Side-Chain Swaps in an Antibody Against a HicA Toxin

The surface covered by this antibody Fv combines strands, connecting loops and parts of the helices of its target, a bacterial addiction module toxin of the HicA family. It offers positive side chains, exposed backbone and a few nonpolar patches. The interfaces are computer models, and every effect on binding is predicted from them rather than measured.

Target sequence: MPKLPHISGREAVRALQKLGFEVARQKGSHIVMKRGSDGCVVPNHPEIKTGTLAGVLRQAGVSADEFIAAL

Starting design: VH: EVKLVESEGGLVQPGSSMKFSCTASGFTFSEYNMAWVRQVPGKGLEWVANINVVIDDTDYLDSLKSRFIISRDNAKNILYLQMSSLKSEDTATYYCARARRGLGIDYWGQGTTLTVSS VL: DIVMTQSQKFMSTSVGDRVSVTCKASQNVLNFVAWYQQKPGQSPKALIYSASTRFSGVPDRFTGSGSGTDFTLTINNVQSEDLAYFCQQSLSTSFTFGGGTKLEIK

Here is the predicted structure of the unmutated complex.
């Protein structure tokens, strides 16, 4: 499986927006995103740990390949 | 095996309230987004409501927002649809649906029929 | 709301034929289109997601294609149980369906 990069919360949000997600709301340091019946919560940090990013993608139903292609 | 079983439907008068339940089995219910979809006789499918467990959010067809409430009981593996101020145009077969992350609906219940008639 | 239009409500065909069911979105939905089959007296069943990917267990006689606004479900080797097909956009929270296309089998 492709490895996930070390990226910022803003970079993750931008990639997810390219994949059709919209920002629904921001709650503190977390950005809530929706796409159809899917959703995820992105930590808006300067760098997201790859384990945390993997969790975000699982929430969203997005494969690592799809995500990396949208970076 | 994934199973979604809706409660029994009925015949009610306009203005009435009714609540459907959907019992889920064969998967970890609390981890999945769920939805209700209805089918008007002889017509297409219409998304009624969905509930998103990840972002703790509900969404509704705009025309139904004031009258329909989706909810869930994760301890009992039950999805609900509370319907109030029912109108004749709410006559339909209602399906419990599991939303597969990133994919749309992967499993549909057998459906339950609501008839709203005077 | 994103409107999904299936312009052909009915299509006449015969067992063994190839048919194409079309679906047009009122705005760009990327590849977030699903297709469902419904037989008489049954609930819908999932066929295609992400415009072209078959759900597990779906025969390869069903193929999906398209992106953006124009989508097609191609059904090869039509069988007597093939009846109604619906498209759906899954991009927005409104989750709109096409009006459906019913095959009339001769």
């Amino acid at each position: 499986m492709p490895k996930l990069p070390h990226i910022s919360g803003r970079e993750a949000v931008r990639a997810l927006q390219k994949l059709g997600f919209e920002v629904a709301r921001q709650k503190g340091s977390h950005i809530v995103m929706k796409r159809g019946s899917d959703g995820c919560v992105v930590p808006n940090h300067p760098e997201i740990k790859t384990g945390t990013l993997a969790g975000v993608l699982r929430q969203a139903g997005v494969s690592a390949d799809e995500f990396i292609a949208a970076l | 095996e994934v199973k979604l079983v809706e409660s029994e439907g009925g015949l009610v008068q306009p203005g009435s309230s009714m609540k459907f339940s959907c019992t889920a089995s064969g998967f970890t219910f609390s981890e999945y987004n769920m939805a209700w979809v209805r089918q008007v006789p002889g017509k297409g499918l219409e998304w009624v409501a969905n509930i998103n467990v990840v972002i703790d959010d509900t969404d509704y067809l705009d025309s139904l927002k004031s009258r329909f409430i989706i909810s869930r009981d994760n301890a009992k593996n039950i999805l609900y649809l509370q319907m109030s101020s029912l109108k004749s145009e709410d006559t339909a077969t209602y399906y419990c649906a599991r939303a597969r992350r990133g994919l749309g609906i992967d499993y549909w219940g057998q459906g339950t029929t609501l008839t709203v008639s005077s | 709301d994103i409107v999904m239009t299936q312009s052909q409500k009915f299509m006449s065909t015969s067992v063994g034929d190839r048919v194409s069911v079309t679906c047009k979105a009122s705005q760009n939905v990327l590849n977030f289109v699903a297709w469902y089959q419904q037989k008489p007296g049954q609930s819908p069943k999932a066929l295609i997601y992400s415009a072209s990917t078959r759900f597990s267990g779906v025969p390869d006689r069903f193929t999906g294609s398209g992106s953006g606004t124009d989508f097609t479900l191609t059904i090869n080797n039509v069988q007597s149980e093939d009846l109604a097909y619906f498209c759906q956009q899954s991009l927005s929270t409104s989750f709109t369906f096409g009006g459906g296309t019913k095959l009339e089998i001769k």

Heavy-chain residues carry the prefix H:, light-chain residues L:, and target residues none. Numbering is sequential along each chain. Each variant is compared with the parent, the best design so far.

1. The first swap is H:Arg101 to Gln, in CDR-H3, where arginine hydrogen-bonds to the backbone of Arg58 and rests against Gly61. The variant underperforms in silico. The model cannot place it reliably on the target, so its contacts are unknown. Glutamine may be too short to take over arginine's role.

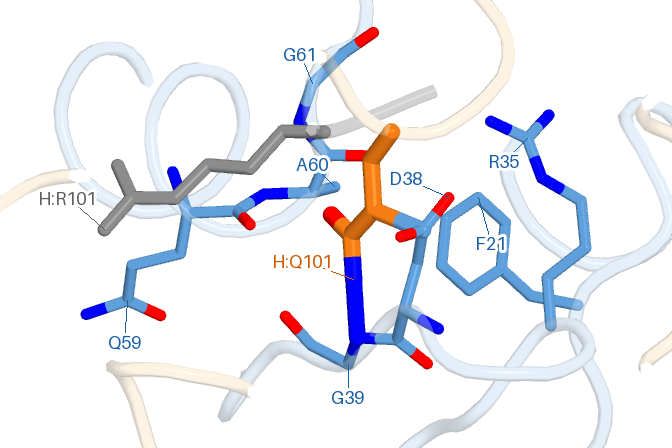
H:Arg101 to Gln near Asp38, Gln59 and Gly61, with the old side chain gray, the new one orange and target residues blue. Here and below, any dashes link polar atoms that lie close in one sampled model; the text follows the consensus of the predictions, so the two can differ.

2. H:Arg101 to Trp replaces the same arginine, while H:Ala99 to Glu changes a residue that only grazes Ser37. The pair is predicted to be damaging. Again no trustworthy pose emerges. A rigid ring in place of arginine, or a charge in alanine's small space, could be responsible.

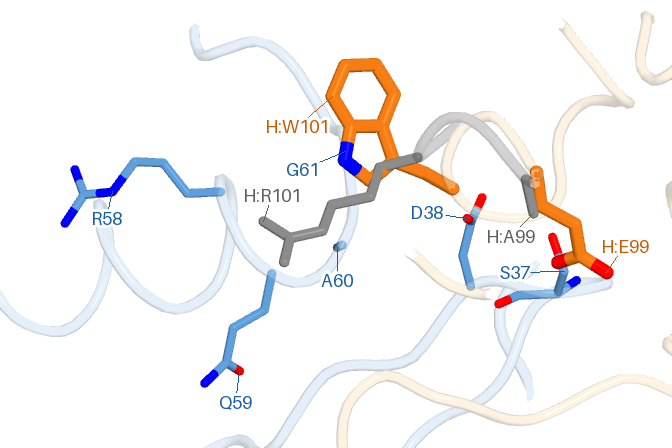
H:Arg101 to Trp and H:Ala99 to Glu, overlaid on the parent's pose near Ser37, Asp38 and Arg58.

3. L:Phe95 to Leu alters a CDR-L3 residue lying against Gly36 and Ser37. This variant is expected to be a much stronger binder and becomes the parent. Leucine keeps the Gly36 contact, while H:Val54 loses its contact with Gly39. The contacts alone do not explain the gain, but a smaller nonpolar side chain may fit this loop better than a ring.

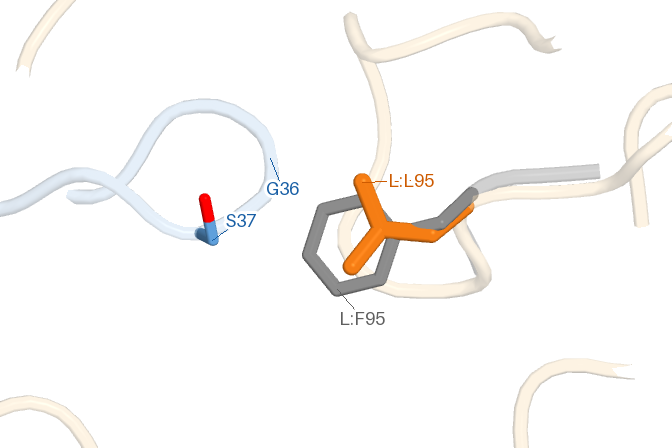
L:Phe95 to Leu beside Gly36 and Ser37.

4. H:Asp57 to Gln is combined with H:Arg100 to Tyr. The aspartate, in CDR-H2, forms salt bridges with Arg25 and Lys34, whereas the arginine just brushes Asp38. The calculation strongly disfavors the pair. Glutamine keeps only a hydrogen bond to Arg25, tyrosine finds no lasting partner, and H:Asp59 loses its salt bridge to Lys34. Weakened charge pairing is a likely cause, though neither swap is tested alone.

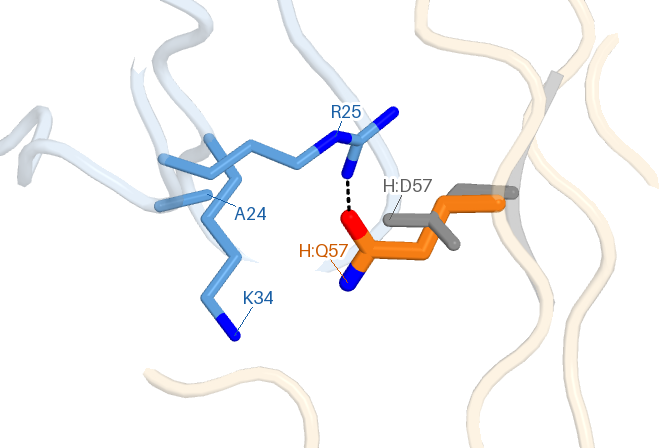
H:Asp57 to Gln beside Arg25 and Lys34.

5. In CDR-L3, L:Leu91 to Ser replaces a residue that packs against Gly20 and Arg35 and makes a backbone-to-backbone hydrogen bond with Gly36. The swap is expected to reduce affinity sharply. Serine hardly reaches these residues, and the backbone bond passes to L:Ser92. Leucine's bulk probably both covers the surface and holds the loop in register.

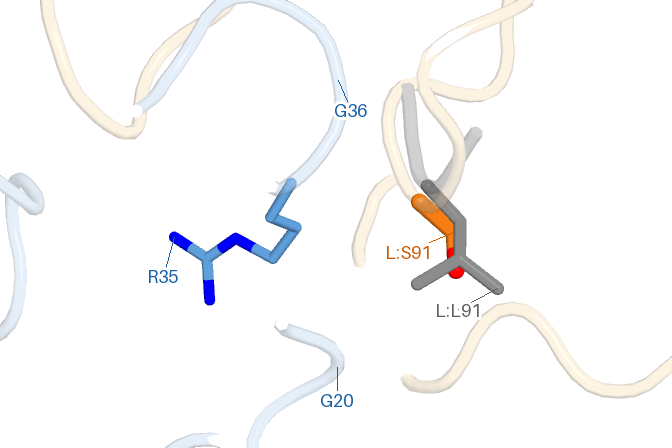
L:Leu91 to Ser near Gly20, Arg35 and Gly36.

6. H:Asp57 to Glu lengthens the acid that pairs with Arg25 and Lys34. The calculation disfavors it, and the parent stays. Glutamate preserves the salt bridges but leans on Arg25 instead of Lys34. Charge alone is apparently insufficient, and the shorter, less flexible aspartate may fit the spacing better.

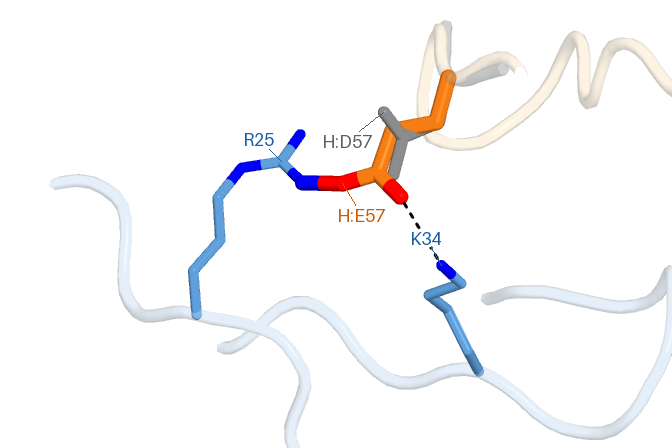
H:Asp57 to Glu with Arg25 and Lys34.

7. H:Asp59 to Gln removes a salt-bridge partner of Lys34, and H:Gly102 to Lys adds a side chain where the CDR-H3 backbone hydrogen-bonds to Asp38. Together they are predicted to be highly damaging. The model settles on no dependable arrangement. Either the lost charge or crowding at the former glycine could explain this.

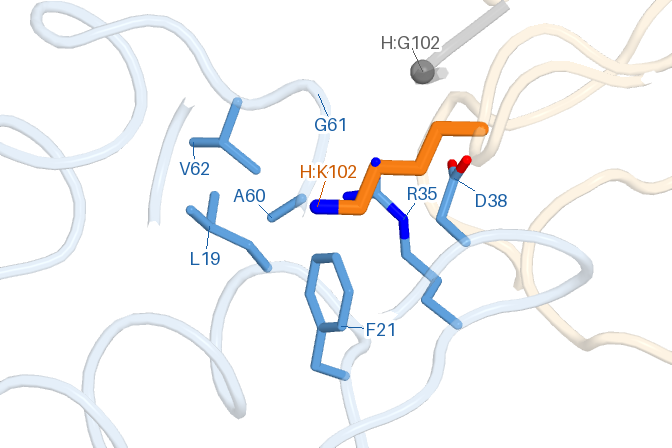
H:Gly102 to Lys, overlaid on the parent's pose near Leu19, Arg35 and Asp38.

8. L:Ser90 to Leu enlarges a CDR-L3 residue in marginal contact with Arg35 and Gly36. The variant outperforms the parent in silico and replaces it. Leucine is just as peripheral to the target, so any benefit is probably indirect, perhaps through firmer packing of the antibody loop.

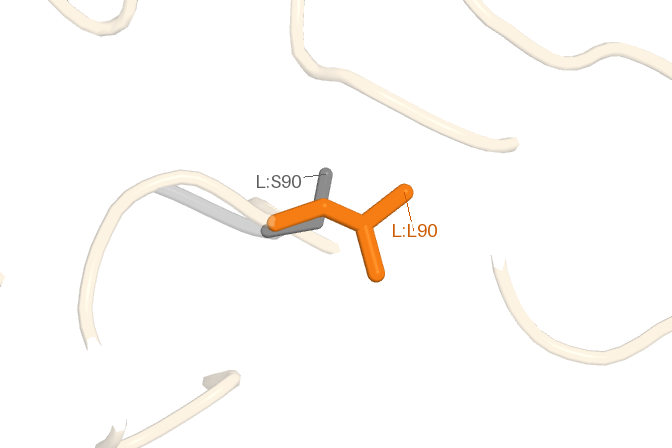
L:Ser90 to Leu, with no target residue close enough to be drawn.

9. L:Leu30 to Lys puts a charge in CDR-L1, where leucine skims Lys18, Leu19 and Gly20. The swap is predicted to be tolerated, without a gain, and is not kept. Lysine still skims Lys18 and Gly20, and such loose contact probably asks little of the side chain.

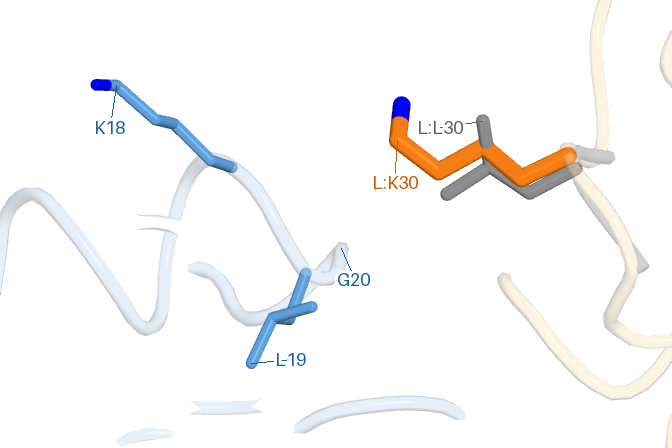
L:Leu30 to Lys near Lys18, Leu19 and Gly20.

10. H:Ile55 to Arg changes a CDR-H2 residue that nestles against Val32, Lys34, Gly39 and Cys40, its backbone hydrogen-bonded to Arg25. The result is expected to be a far weaker binder. Arginine gives up those contacts for Val41, and new contacts elsewhere, including H:Asn33 with Asp38, suggest a shifted pose. A long cation seems ill suited to a nonpolar patch flanked by positive charges.

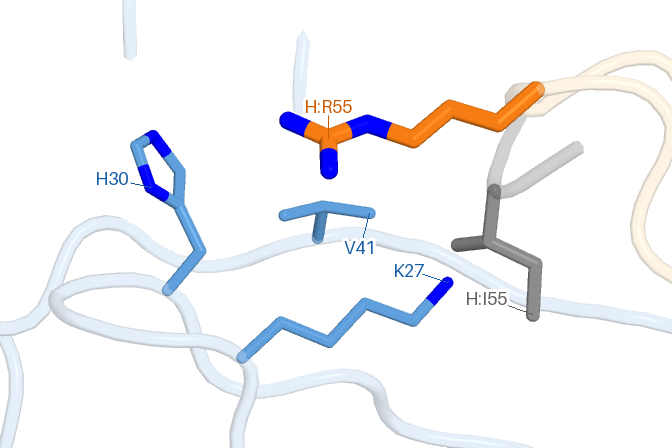
H:Ile55 to Arg near Lys27, His30 and Val41, with the parent overlaid on the new pose.

11. H:Leu103 to Lys accompanies L:Phe32 to Asn. The CDR-H3 leucine has no persistent target contact, while the CDR-L1 phenylalanine lies against Leu19 and Arg35. The combination is predicted to be advantageous and becomes the parent. Lysine stays clear of the target and asparagine only grazes the ring's former partners, but L:Leu30 now packs on Leu19 and H:Arg101 on Gln59. Losing the ring may let neighboring loops settle closer, although the credit cannot be divided between the swaps.

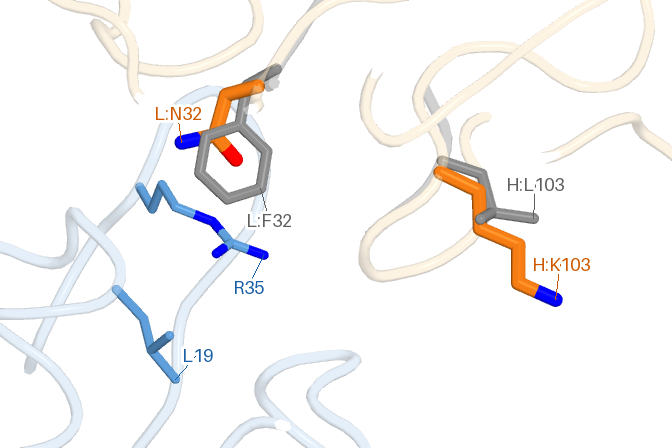
L:Phe32 to Asn and H:Leu103 to Lys, shown with Leu19 and Arg35.

12. H:Tyr32 to Arg alters a CDR-H1 residue with no regular partner on the target. Predicted affinity is essentially unchanged, so the parent stands. Arginine finds no partner either, which probably explains the indifference, though H:Asp57 loses its packing against Lys34.

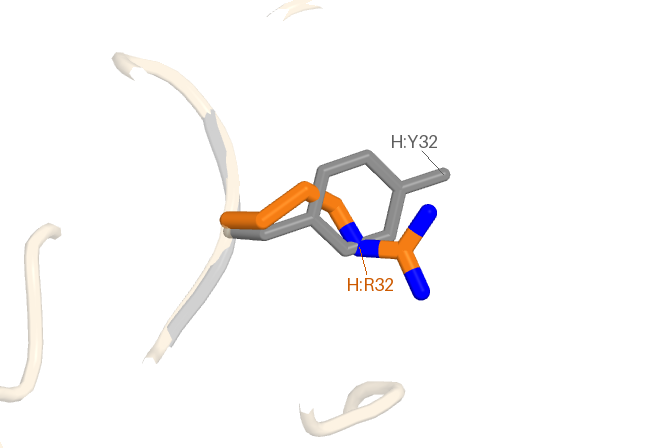
H:Tyr32 to Arg, with no target residue within drawing range.

13. H:Asp59 to Ile replaces an acid paired with Lys34, and L:Leu90 to Tyr changes a residue at the fringe of Arg35 and Gly36. This variant underperforms in silico. Isoleucine merely brushes Gly36 and Ser37, tyrosine remains peripheral, and H:Asp57 loses its salt bridge to Arg25. Disruption of the acidic pair is a plausible cause, but tyrosine may contribute.

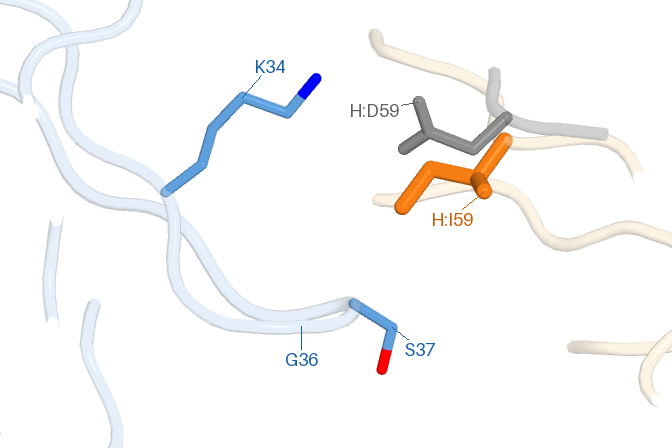
H:Asp59 to Ile near Lys34, Gly36 and Ser37.

14. L:Leu95 to Ile moves the branch point of a side chain that, in the current parent, contacts Gly36 and Ser37. The calculation is indifferent, and leucine is retained. Isoleucine covers the same residues, and added contacts, such as H:Trp47 with Ser37, bring no net gain. Either medium-sized aliphatic residue appears to fit.

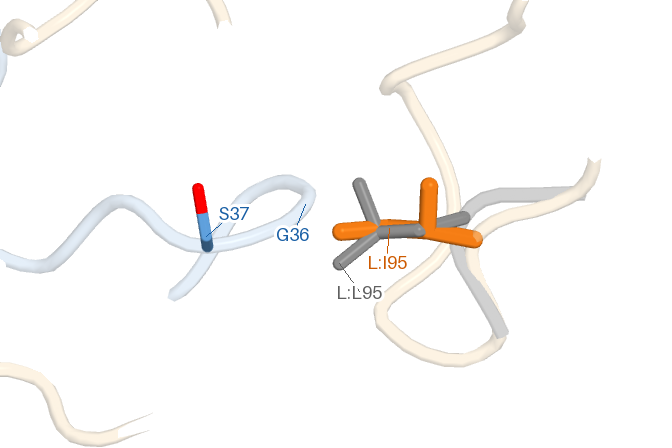
L:Leu95 to Ile beside Gly36 and Ser37.

15. H:Asp57 to Glu, at the partner of Arg25 and Lys34, is now joined by L:Leu90 to Arg, at the edge of Arg35 and Gly36. The pair is predicted to be neutral and is not carried forward. Glutamate keeps the salt bridges and arginine hydrogen-bonds to Ser37, but H:Ile55 loses its backbone bond to Arg25. Arginine may offset the cost of glutamate seen in variant 6, though the parent has since changed.

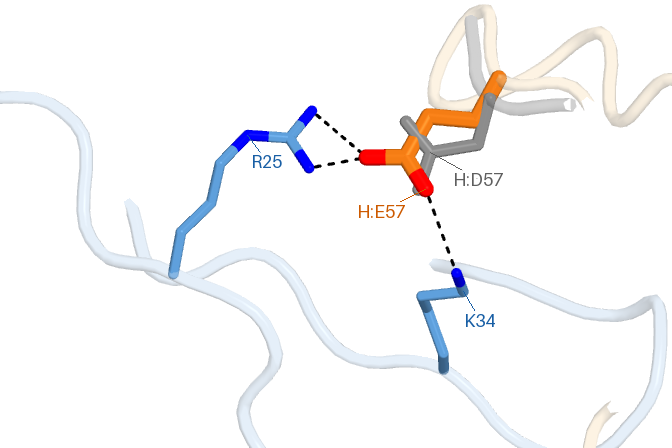
H:Asp57 to Glu next to Arg25 and Lys34.

16. H:Val54 to Leu enlarges a CDR-H2 residue resting on Gln59, together with H:Asp57 to Glu opposite Arg25 and Lys34. These swaps are expected to reduce affinity. Leucine still meets Gln59 and the salt bridges survive, so the contacts offer little explanation. The result agrees with variant 6 and leaves leucine's own effect unresolved.

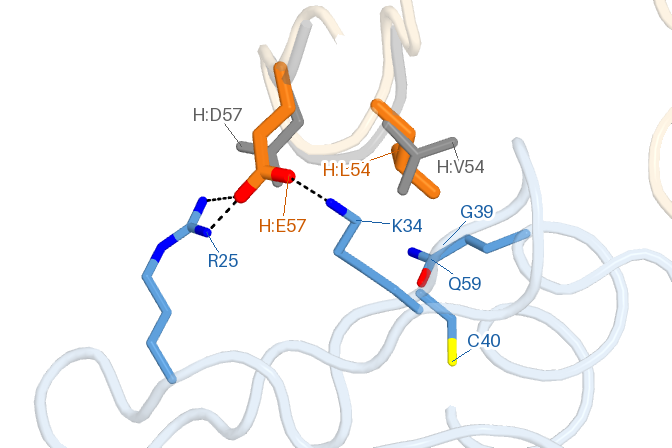
H:Val54 to Leu and H:Asp57 to Glu near Arg25, Lys34 and Gln59.

The best design is variant 11, which carries L:Phe95 to Leu, L:Ser90 to Leu, L:Phe32 to Asn and H:Leu103 to Lys. Its interface is modelled with confidence, and it is expected to be a much stronger binder than the starting design.

Final design: VH: EVKLVESEGGLVQPGSSMKFSCTASGFTFSEYNMAWVRQVPGKGLEWVANINVVIDDTDYLDSLKSRFIISRDNAKNILYLQMSSLKSEDTATYYCARARRGKGIDYWGQGTTLTVSS VL: DIVMTQSQKFMSTSVGDRVSVTCKASQNVLNNVAWYQQKPGQSPKALIYSASTRFSGVPDRFTGSGSGTDFTLTINNVQSEDLAYFCQQLLSTSLTFGGGTKLEIK

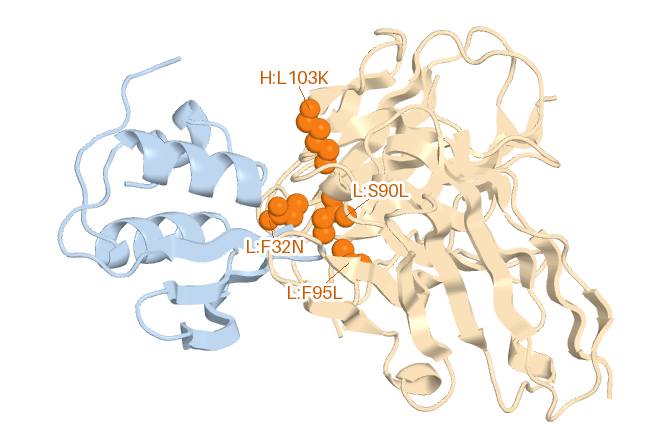
The final complex, with the target pale blue, the binder pale orange and side chains that differ from the start as orange spheres.

Against this target, the predictions favor acids facing Arg25 and Lys34, with aspartate at H:57 and, on less direct evidence, at H:59. Beside them, they favor the nonpolar H:Ile55 on the patch around Val32 and Cys40. The Gly36–Ser37 loop is best met by medium aliphatic side chains, leucine at L:91 and leucine or isoleucine at L:95, with leucine preferred to serine nearby at L:90. H:Asn33, H:Asn52 and H:Gly102 supply hydrogen bonds to Ser37 and Asp38, though none is varied alone. Arginine is preferred at H:101, which ends up against Gln59.

The predictions argue against a ring at L:95, serine at L:91, arginine at H:55, glutamine at H:101, and lengthening H:Asp57 on its own. Variants that remove either CDR-H2 acid also fare worse, always alongside another swap. The peripheral positions L:30 and H:32 accept a positive charge, but with no predicted benefit.